Designing a minibinder against a C40 family peptidase

The target is a C40 family peptidase from Streptomycetaceae. Its binding site is a largely hydrophobic patch where a helix meets several strands, bordered by loops and positively charged side chains.

Target sequence: YKRQPKGPGLGFCDRANGYAGGRCVASSTTGFDCSSLVQYGYWPTVQLPRTAAAQYNATSRRPVARGALKPGDLVFWSNRSGAIYHVGLYAGQSRILHAPKTGRDIRVEPIDTAMPAADYHGATRP

The starting binder, 75 residues in three helices: SEEEEKKEIKELFELFLEQVEFLQERYKKSSDKEEARKEIRNALAILRILLKLRPQYGISSDEFDKVRELIREYQ

Predicted starting complex, target first:
Amino acid sequence: YKRQPKGPGLGFCDRANGYAGGRCVASSTTGFDCSSLVQYGYWPTVQLPRTAAAQYNATSRRPVARGALKPGDLVFWSNRSGAIYHVGLYAGQSRILHAPKTGRDIRVEPIDTAMPAADYHGATRP
Amino acid sequence: SEEEEKKEIKELFELFLEQVEFLQERYKKSSDKEEARKEIRNALAILRILLKLRPQYGISSDEFDKVRELIREYQ
């Protein structure tokens, strides 16, 4: 049994969200990890699951080719085993809006340098 | 640098406001209303995140209110 989050919104911590070093940091931009940022951006209209891998699985019926990316598309990276480990939102002009990890600020970076380019997995449209 | 990132975030916010306006005009003329509306909704996901950064990046109260109304409209 998992508690439903009240939303990835500010000011709310639960078992799955908002903690860094045992402290609730959900009220700050450094409280996001990669997938909770995506949850926040789409809340409540598209209620995406907590993890990057689950977000990929929930949206994989609408795959998007690299040349057809549009703002808000989800971009995923995977390791050599094919496990999804990162997600960001396409921000136009070959850029990604993402939280590199909890405790760091949200960044806008070129897709090819945000994460290792060889790890590019694919993109989906929620 | 931090200043360059702040400038880039502000410029991205302004760009996406213009993009949403363009998408709204296309939506009005579209024969596929559902898909066109989703395109707006997905662009607004970017703007919603950028509003979280509002105080740090100089997004005005007028811009904030405009995006909040757009999000409400396309929920």
């Amino acid at each position: 049994y998992k508690r439903q989050p009240k939303g990835p919104g500010l000011g709310f911590c639960d078992r799955a969200n908002g903690y860094a070093g045992g402290r609730c940091v959900a009220s700050s931009t450094t409280g996001f990890d990669c997938s909770s940022l995506v949850q926040y951006g789409y809340w409540p209209t598209v209620q995406l699951p907590r993890t990057a891998a689950a977000q990929y699985n929930a949206t994989s019926r609408r795959p998007v080719a690299r040349g057809a990316l549009k703002p808000g598309d989800l971009v995923f990276w995977s390791n050599r085993s094919g496990a999804i480990y990162h997600v960001g939102l396409y921000a136009g002009q070959s850029r990604i809006l993402h939280a590199p990890k909890t405790g760091r600020d949200i960044r806008v970076e070129p897709i090819d340098t945000a994460m290792p380019a060889a790890d590019y997995h694919g993109a989906t449209r929620p | 640098s931090e200043e360059e990132e702040k400038k880039e975030i502000k410029e991205l916010f302004e760009l996406f406001l213009e993009q949403v306006e363009f998408l709204q005009e296309r939506y009005k003329k579209s024969s596929d209303k559902e898909e066109a509306r989703k395109e707006i909704r997905n662009a607004l996901a970017i703007l919603r995140i950028l509003l979280k950064l509002r105080p740090q990046y100089g997004i005005s109260s007028d811009e904030f209110d405009k995006v909040r109304e757009l999000i409400r409209e396309y929920q």

The binder's second helix lies across target Gly41, Tyr42, Leu89 and Leu97, while its first reaches Ala91 and Val108. All structures and outcomes here are computed, not measured. Each mutant builds on the current lead, the best design so far.

The first mutant changes leucine 15 to tyrosine, glutamine 19 to lysine, asparagine 42 to arginine and arginine 48 to lysine. The set is predicted to enhance affinity and becomes the current lead. Arg42 keeps asparagine's contact with target Tyr42, adds Gly72 and Arg125, and takes over binder Arg41's hydrogen bond to the Pro126 backbone. Lys48 bonds to the backbone of target Trp43 as well as Tyr40. Positions 15 and 19 hold no steady contact, but no single edit can be credited.

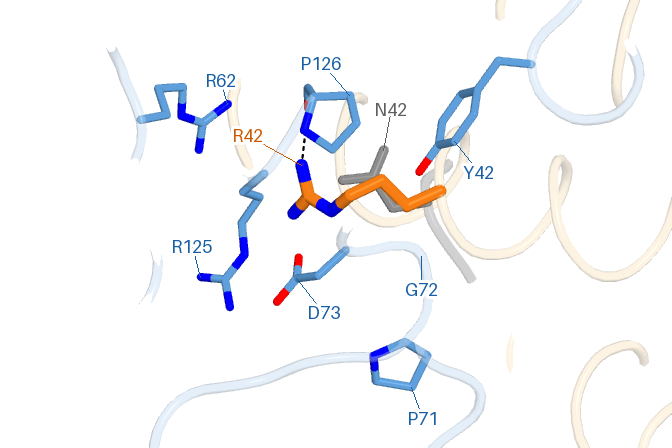
Asparagine 42 to arginine near target Tyr42, Arg125 and Pro126, with the old side chain gray, the new orange and target residues blue. Only one of the repeated predictions is pictured each time, with dashes for its possible hydrogen bonds; the discussion ignores those that don't recur across predictions.

Next comes phenylalanine 16 to alanine. In predicted binding it improves on the current lead, and it is kept. The ring's contact with target Pro71 disappears, but binder Leu12 gains target Ala91, Tyr15 gains Gln93, and Glu39 forms a salt bridge with Lys70. Removing bulk may let the neighbors settle.

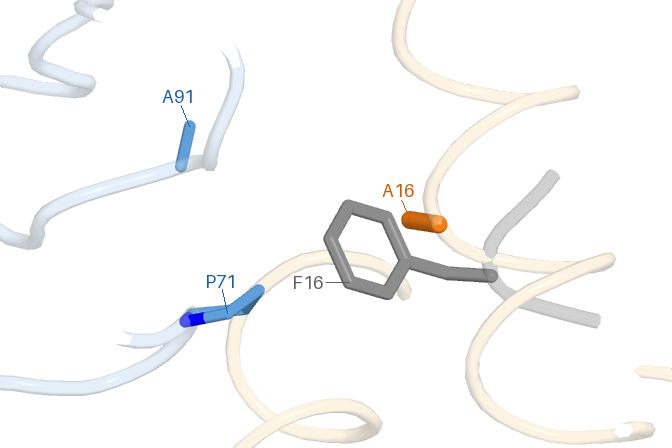
Phenylalanine 16 to alanine, beside target Pro71 and Ala91.

With glutamate 8 changed to aspartate, the binder is expected to prove equivalent, so the current lead stays. A glancing contact with target Arg95 becomes a salt bridge, to no evident benefit.

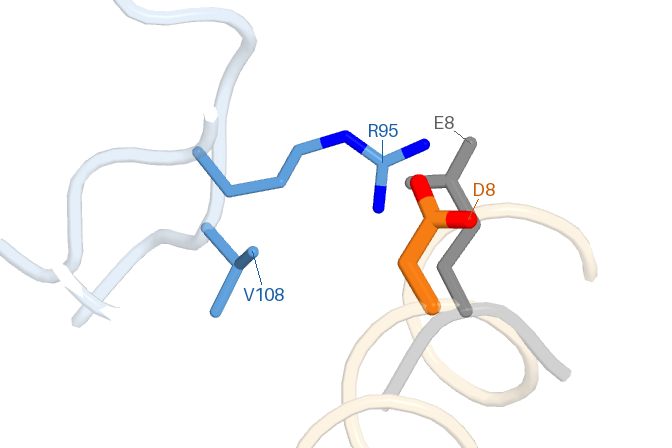
Glutamate 8 to aspartate, beside target Arg95 and Val108.

Glutamate 8 to aspartate returns alongside glutamate 5 to leucine, leucine 12 to alanine and alanine 43 to threonine. Against the current lead, these raise predicted affinity, and all are kept. Previously detached, position 5 now rests against target Asp105 and Arg107, and Thr43 firms up a faint contact with Pro71. Ala12 retains target Val108 but loses Ala91. Since Asp8 was neutral alone, the other edits probably contribute.

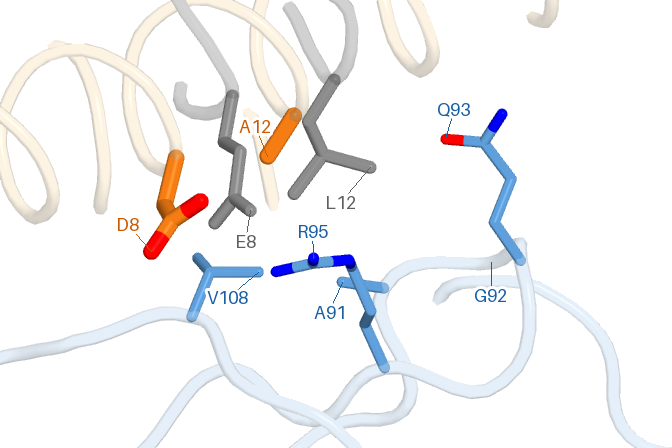
Leucine 12 to alanine and glutamate 8 to aspartate, near target Ala91, Arg95 and Val108.

Another mutant changes isoleucine 9 to valine, arginine 42 to tyrosine, isoleucine 49 to methionine and tyrosine 57 to glycine. Predicted binding is far weaker. The new tyrosine still bonds to target Pro126 and Met49 keeps isoleucine's partners, but the binder shifts, losing packing at target Asp105, Val108 and Pro71. Similar partners need not mean a similar fit.

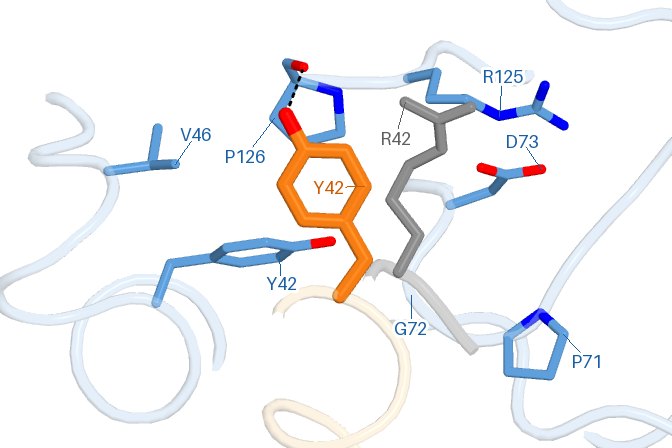
Arginine 42 to tyrosine, near target Tyr42, Arg125 and Pro126.

Leucine 5 to alanine, arginine 26 to glutamate, isoleucine 46 to valine and lysine 48 to histidine together leave modelled binding flat, and are set aside. Ala5 and Val46 cover less of the target, while His48 trades the backbone bond at target Trp43 for one at Gly41 and adds a bond to Tyr40, perhaps compensating.

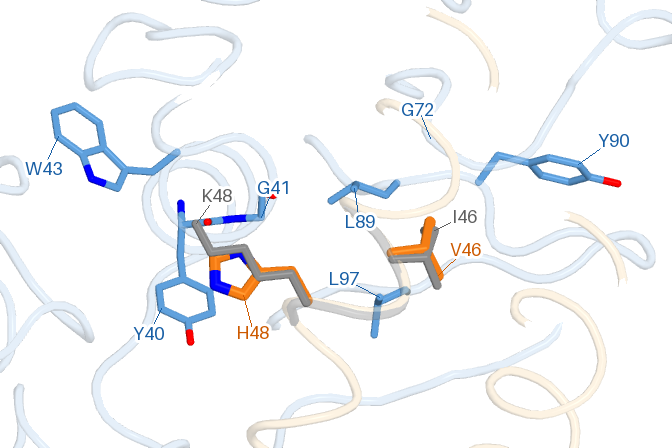
Isoleucine 46 to valine and lysine 48 to histidine, near target Tyr40, Gly41 and Leu89.

The next set is isoleucine 46 to phenylalanine, lysine 48 to phenylalanine, tyrosine 57 to leucine and glutamine 75 to tyrosine. It is predicted to reduce affinity sharply. The binder moves, position 46 leaves target Leu89 and Leu97, and position 48 loses its backbone hydrogen bonds, which a phenyl ring cannot supply.

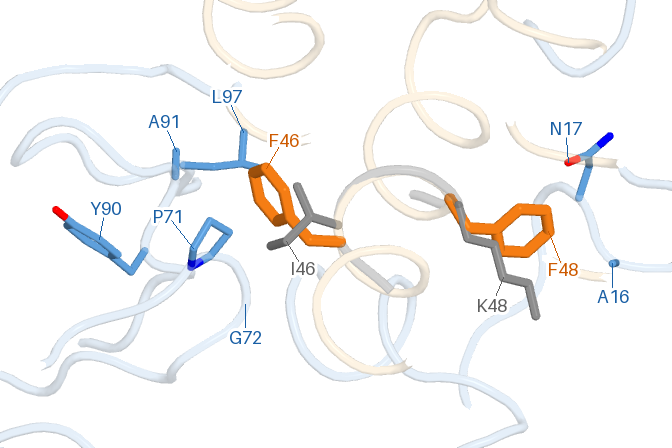
Isoleucine 46 and lysine 48 to phenylalanine, with the old binder overlaid on the new pose near target Pro71, Gly72 and Ala91.

Now take phenylalanine 22 to lysine, isoleucine 46 to valine, and glutamates 63 and 73 to lysine. In predicted binding this is neither gain nor loss, and the current lead stands. None of the lysine positions engages the target before or after. Val46 loses target Gly72 but holds Pro71, Leu89 and Leu97.

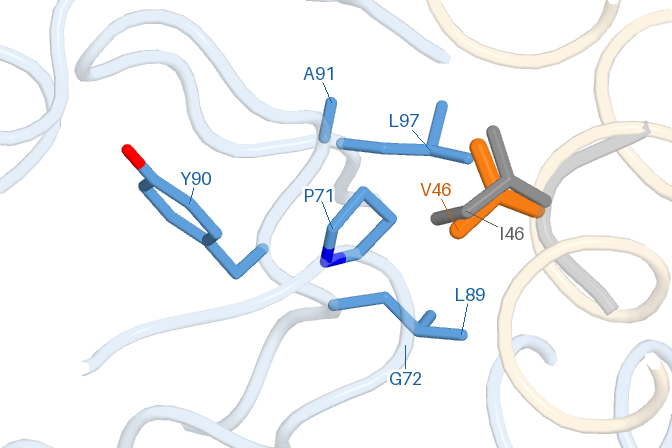
Isoleucine 46 to valine, near target Pro71, Leu89 and Leu97.

With proline 55 changed to leucine and serine 60 to lysine, the binder is expected to prove superior, and both edits carry forward. The contacts do not explain it: neither position holds the target, and binder Asp8 loses its salt bridge to target Arg95. Replacing a proline might steady the second helix.

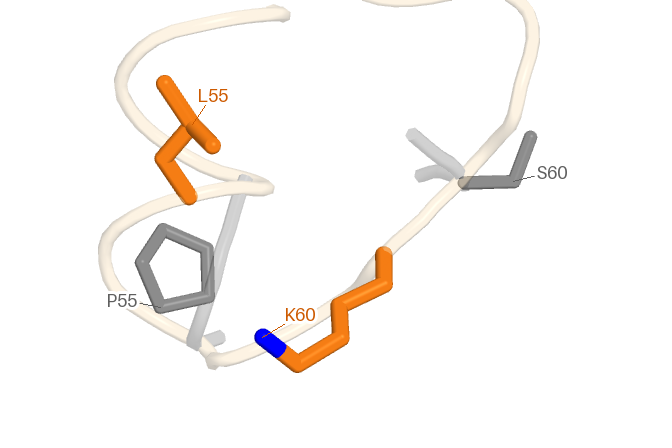
Proline 55 to leucine and serine 60 to lysine, with no target residue close enough to draw.

Taking the current lead as baseline, leucine 53 to tyrosine keeps predicted affinity level and is not adopted. The ring adds target Phe32 to the existing Ile106 contact, but packing lost elsewhere, at target Arg107 and Pro71, may offset that.

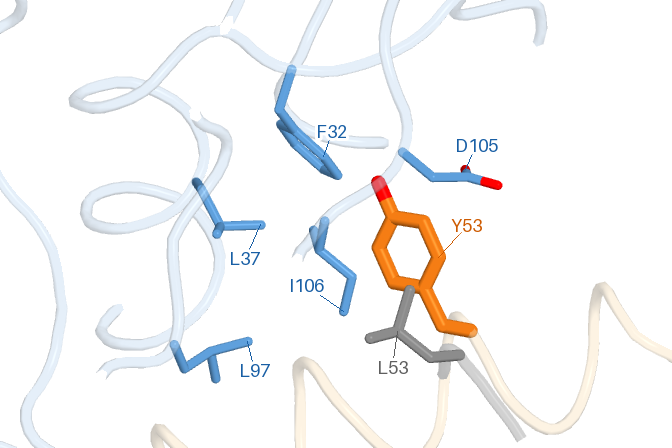
Leucine 53 to tyrosine, beside target Phe32 and Ile106.

After aspartate 8 to glutamate, computed binding is the same, so aspartate stays. The longer side chain replaces faint contacts with a salt bridge to target Arg107 and packing against Val108. Again, an extra charge pair here seems to buy little.

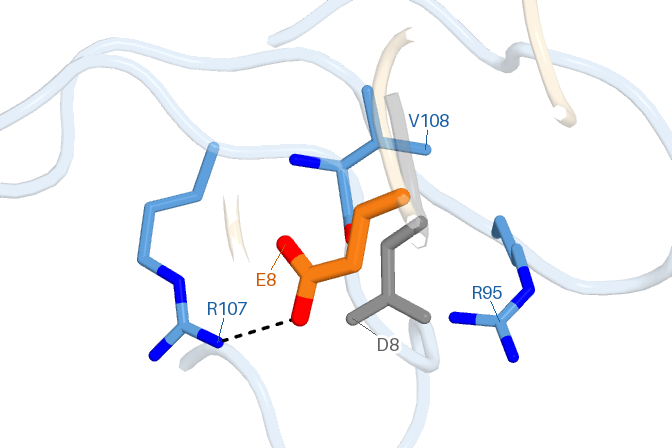
Aspartate 8 to glutamate, near target Arg95, Arg107 and Val108.

Lysine 19 to glutamine, arginine 41 to glutamine, isoleucine 46 to valine and tyrosine 57 to lysine leave predicted binding flat, and the current lead remains. Gln41 meets target Thr45 as arginine did, so that contact apparently needs no charge. Val46 sits against target Leu89 and Ala91, while positions 19 and 57 had little contact to lose.

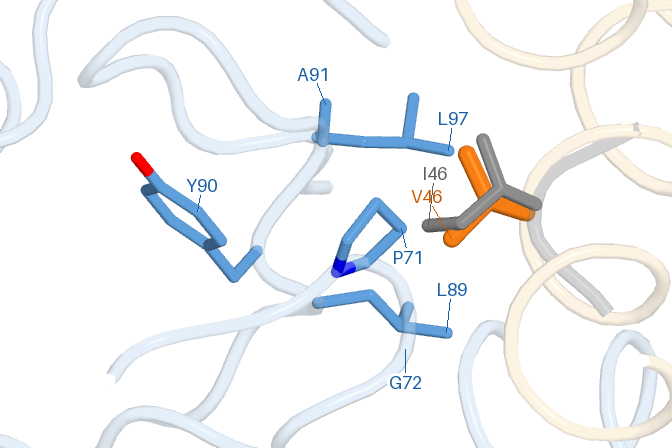
Isoleucine 46 to valine, beside target Leu89 and Ala91.

On its own, isoleucine 46 to valine is predicted to be affinity-neutral and is not kept. Valine gives up target Pro71, Gly72 and Leu97, retains Leu89 and gains Ala91. A slightly smaller branched hydrophobe appears sufficient.

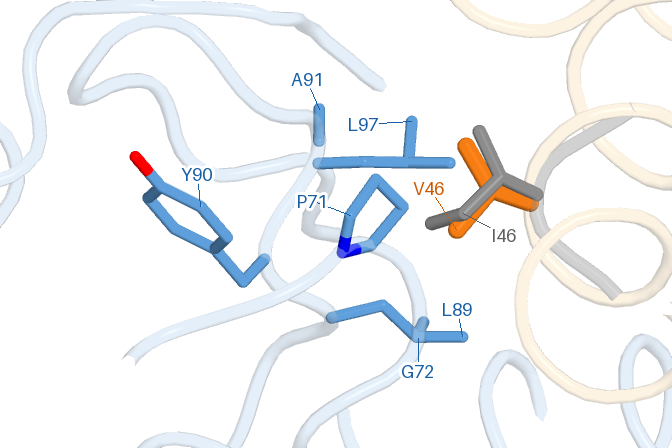
Isoleucine 46 to valine, among target Pro71, Gly72, Leu89, Ala91 and Leu97.

Alanine 45 to glutamine is, in predicted binding, a large step backward. Both side chains lie against target Gly41 and Tyr42, but the binder now loses Glu35's salt bridge to target Arg62, Arg42's bond to Pro126 and Ile46's contact with Pro71. The helices probably approach too closely here to accommodate glutamine.

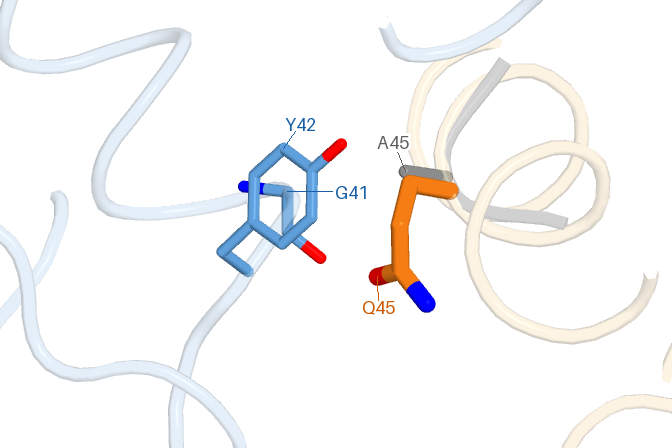
Alanine 45 to glutamine, against target Gly41 and Tyr42.

With isoleucine 46 changed to serine, the binder is expected to prove inferior. Serine only grazes target Pro71, Gly72, Leu89 and Leu97, where isoleucine sat snugly. Unlike valine, it seems too small and polar to cover this greasy patch.

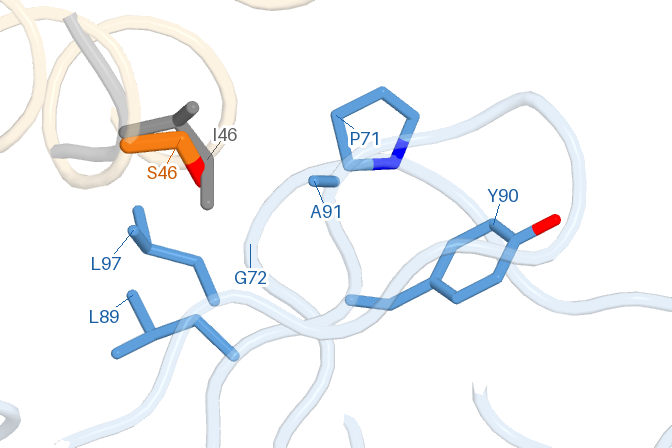
Isoleucine 46 to serine, near target Pro71, Leu89 and Leu97.

Another mutant combines glutamate 39 to aspartate, arginine 42 to phenylalanine, threonine 43 to valine and isoleucine 49 to alanine. Relative to the current lead, it greatly lowers predicted affinity. Ala49 hardly reaches target Leu37, Tyr40, Leu89 and Leu97, all of which isoleucine covered. Phe42 lacks arginine's bond to target Pro126, and Val43 loosens on Pro71. Any of these losses could matter.

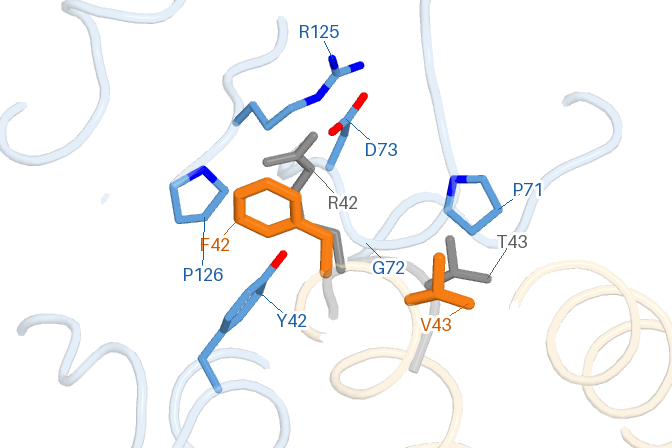
Arginine 42 to phenylalanine and threonine 43 to valine, near target Tyr42, Pro71 and Pro126.

After alanine 12 to phenylalanine, isoleucine 46 to tryptophan, lysine 48 to tyrosine and glutamine 75 to arginine, modelled binding is much weaker. Phe12 adds target Ala91, but the binder is displaced. Trp46 loses target Leu89 and Leu97, Tyr48 loses lysine's backbone bonds, and Arg75 releases Pro44. This echoes the earlier mutant with rings at 46 and 48.

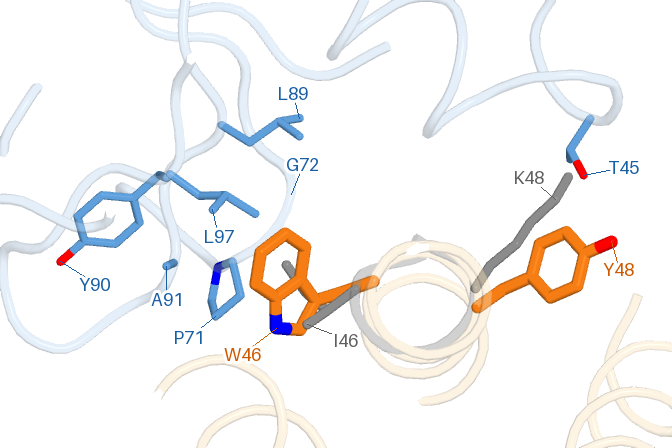
Isoleucine 46 to tryptophan and lysine 48 to tyrosine, with the old binder overlaid on the new pose near target Thr45, Pro71 and Leu89.

Arginine 41 to proline, alanine 45 to methionine, isoleucine 49 to phenylalanine and tyrosine 74 to lysine send predicted binding far below the current lead. Met45 and Phe49 keep their predecessors' partners but may crowd them. Pro41 drops target Thr45 and could distort its helix, and the salt bridge to target Arg62 is lost.

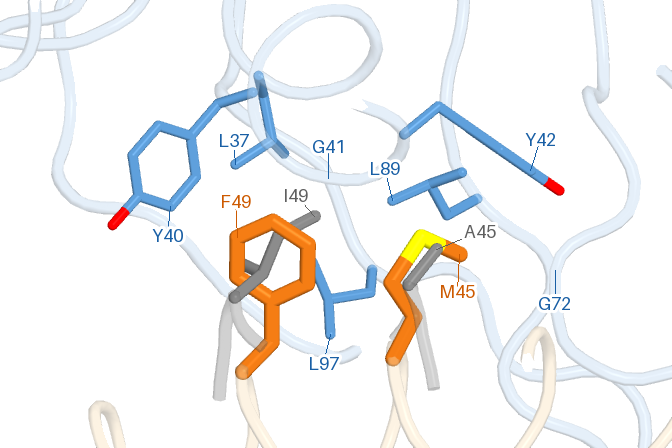
Isoleucine 49 to phenylalanine and alanine 45 to methionine, near target Leu37, Gly41 and Leu89.

The best design overall is the mutant that introduced Leu55 and Lys60, predicted to bind far better than the start. It also carries Leu5, Asp8, Ala12, Tyr15, Ala16, Lys19, Arg42, Thr43 and Lys48.

Final sequence: SEEELKKDIKEAFEYALEKVEFLQERYKKSSDKEEARKEIRRTLAILKILLKLRLQYGIKSDEFDKVRELIREYQ

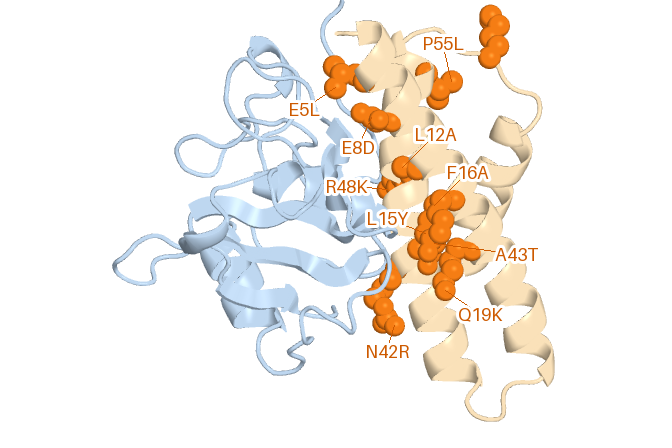
The final complex, with the target pale blue, the binder pale orange and side chains that differ from the start as orange spheres.

For this target, the predictions favor a closely fitting second helix. That means a small alanine at binder position 45 against target Gly41 and Tyr42, and isoleucine or valine at 46 against Leu89. On evidence from combined edits only, they also favor isoleucine at 49 over target Leu37, Leu89 and Leu97, arginine at 42 reaching the Pro126 backbone, and a hydrogen bond donor such as lysine or histidine at 48 for the Tyr40 backbone. On the first helix, alanine is preferred to phenylalanine at 16, while salt bridges from position 8 add little.

The predictions argue against glutamine at 45 and serine at 46. Less directly, they also disfavor methionine at 45, aromatic rings at 42, 46 and 48, and shrinking or reshaping the isoleucine at 49.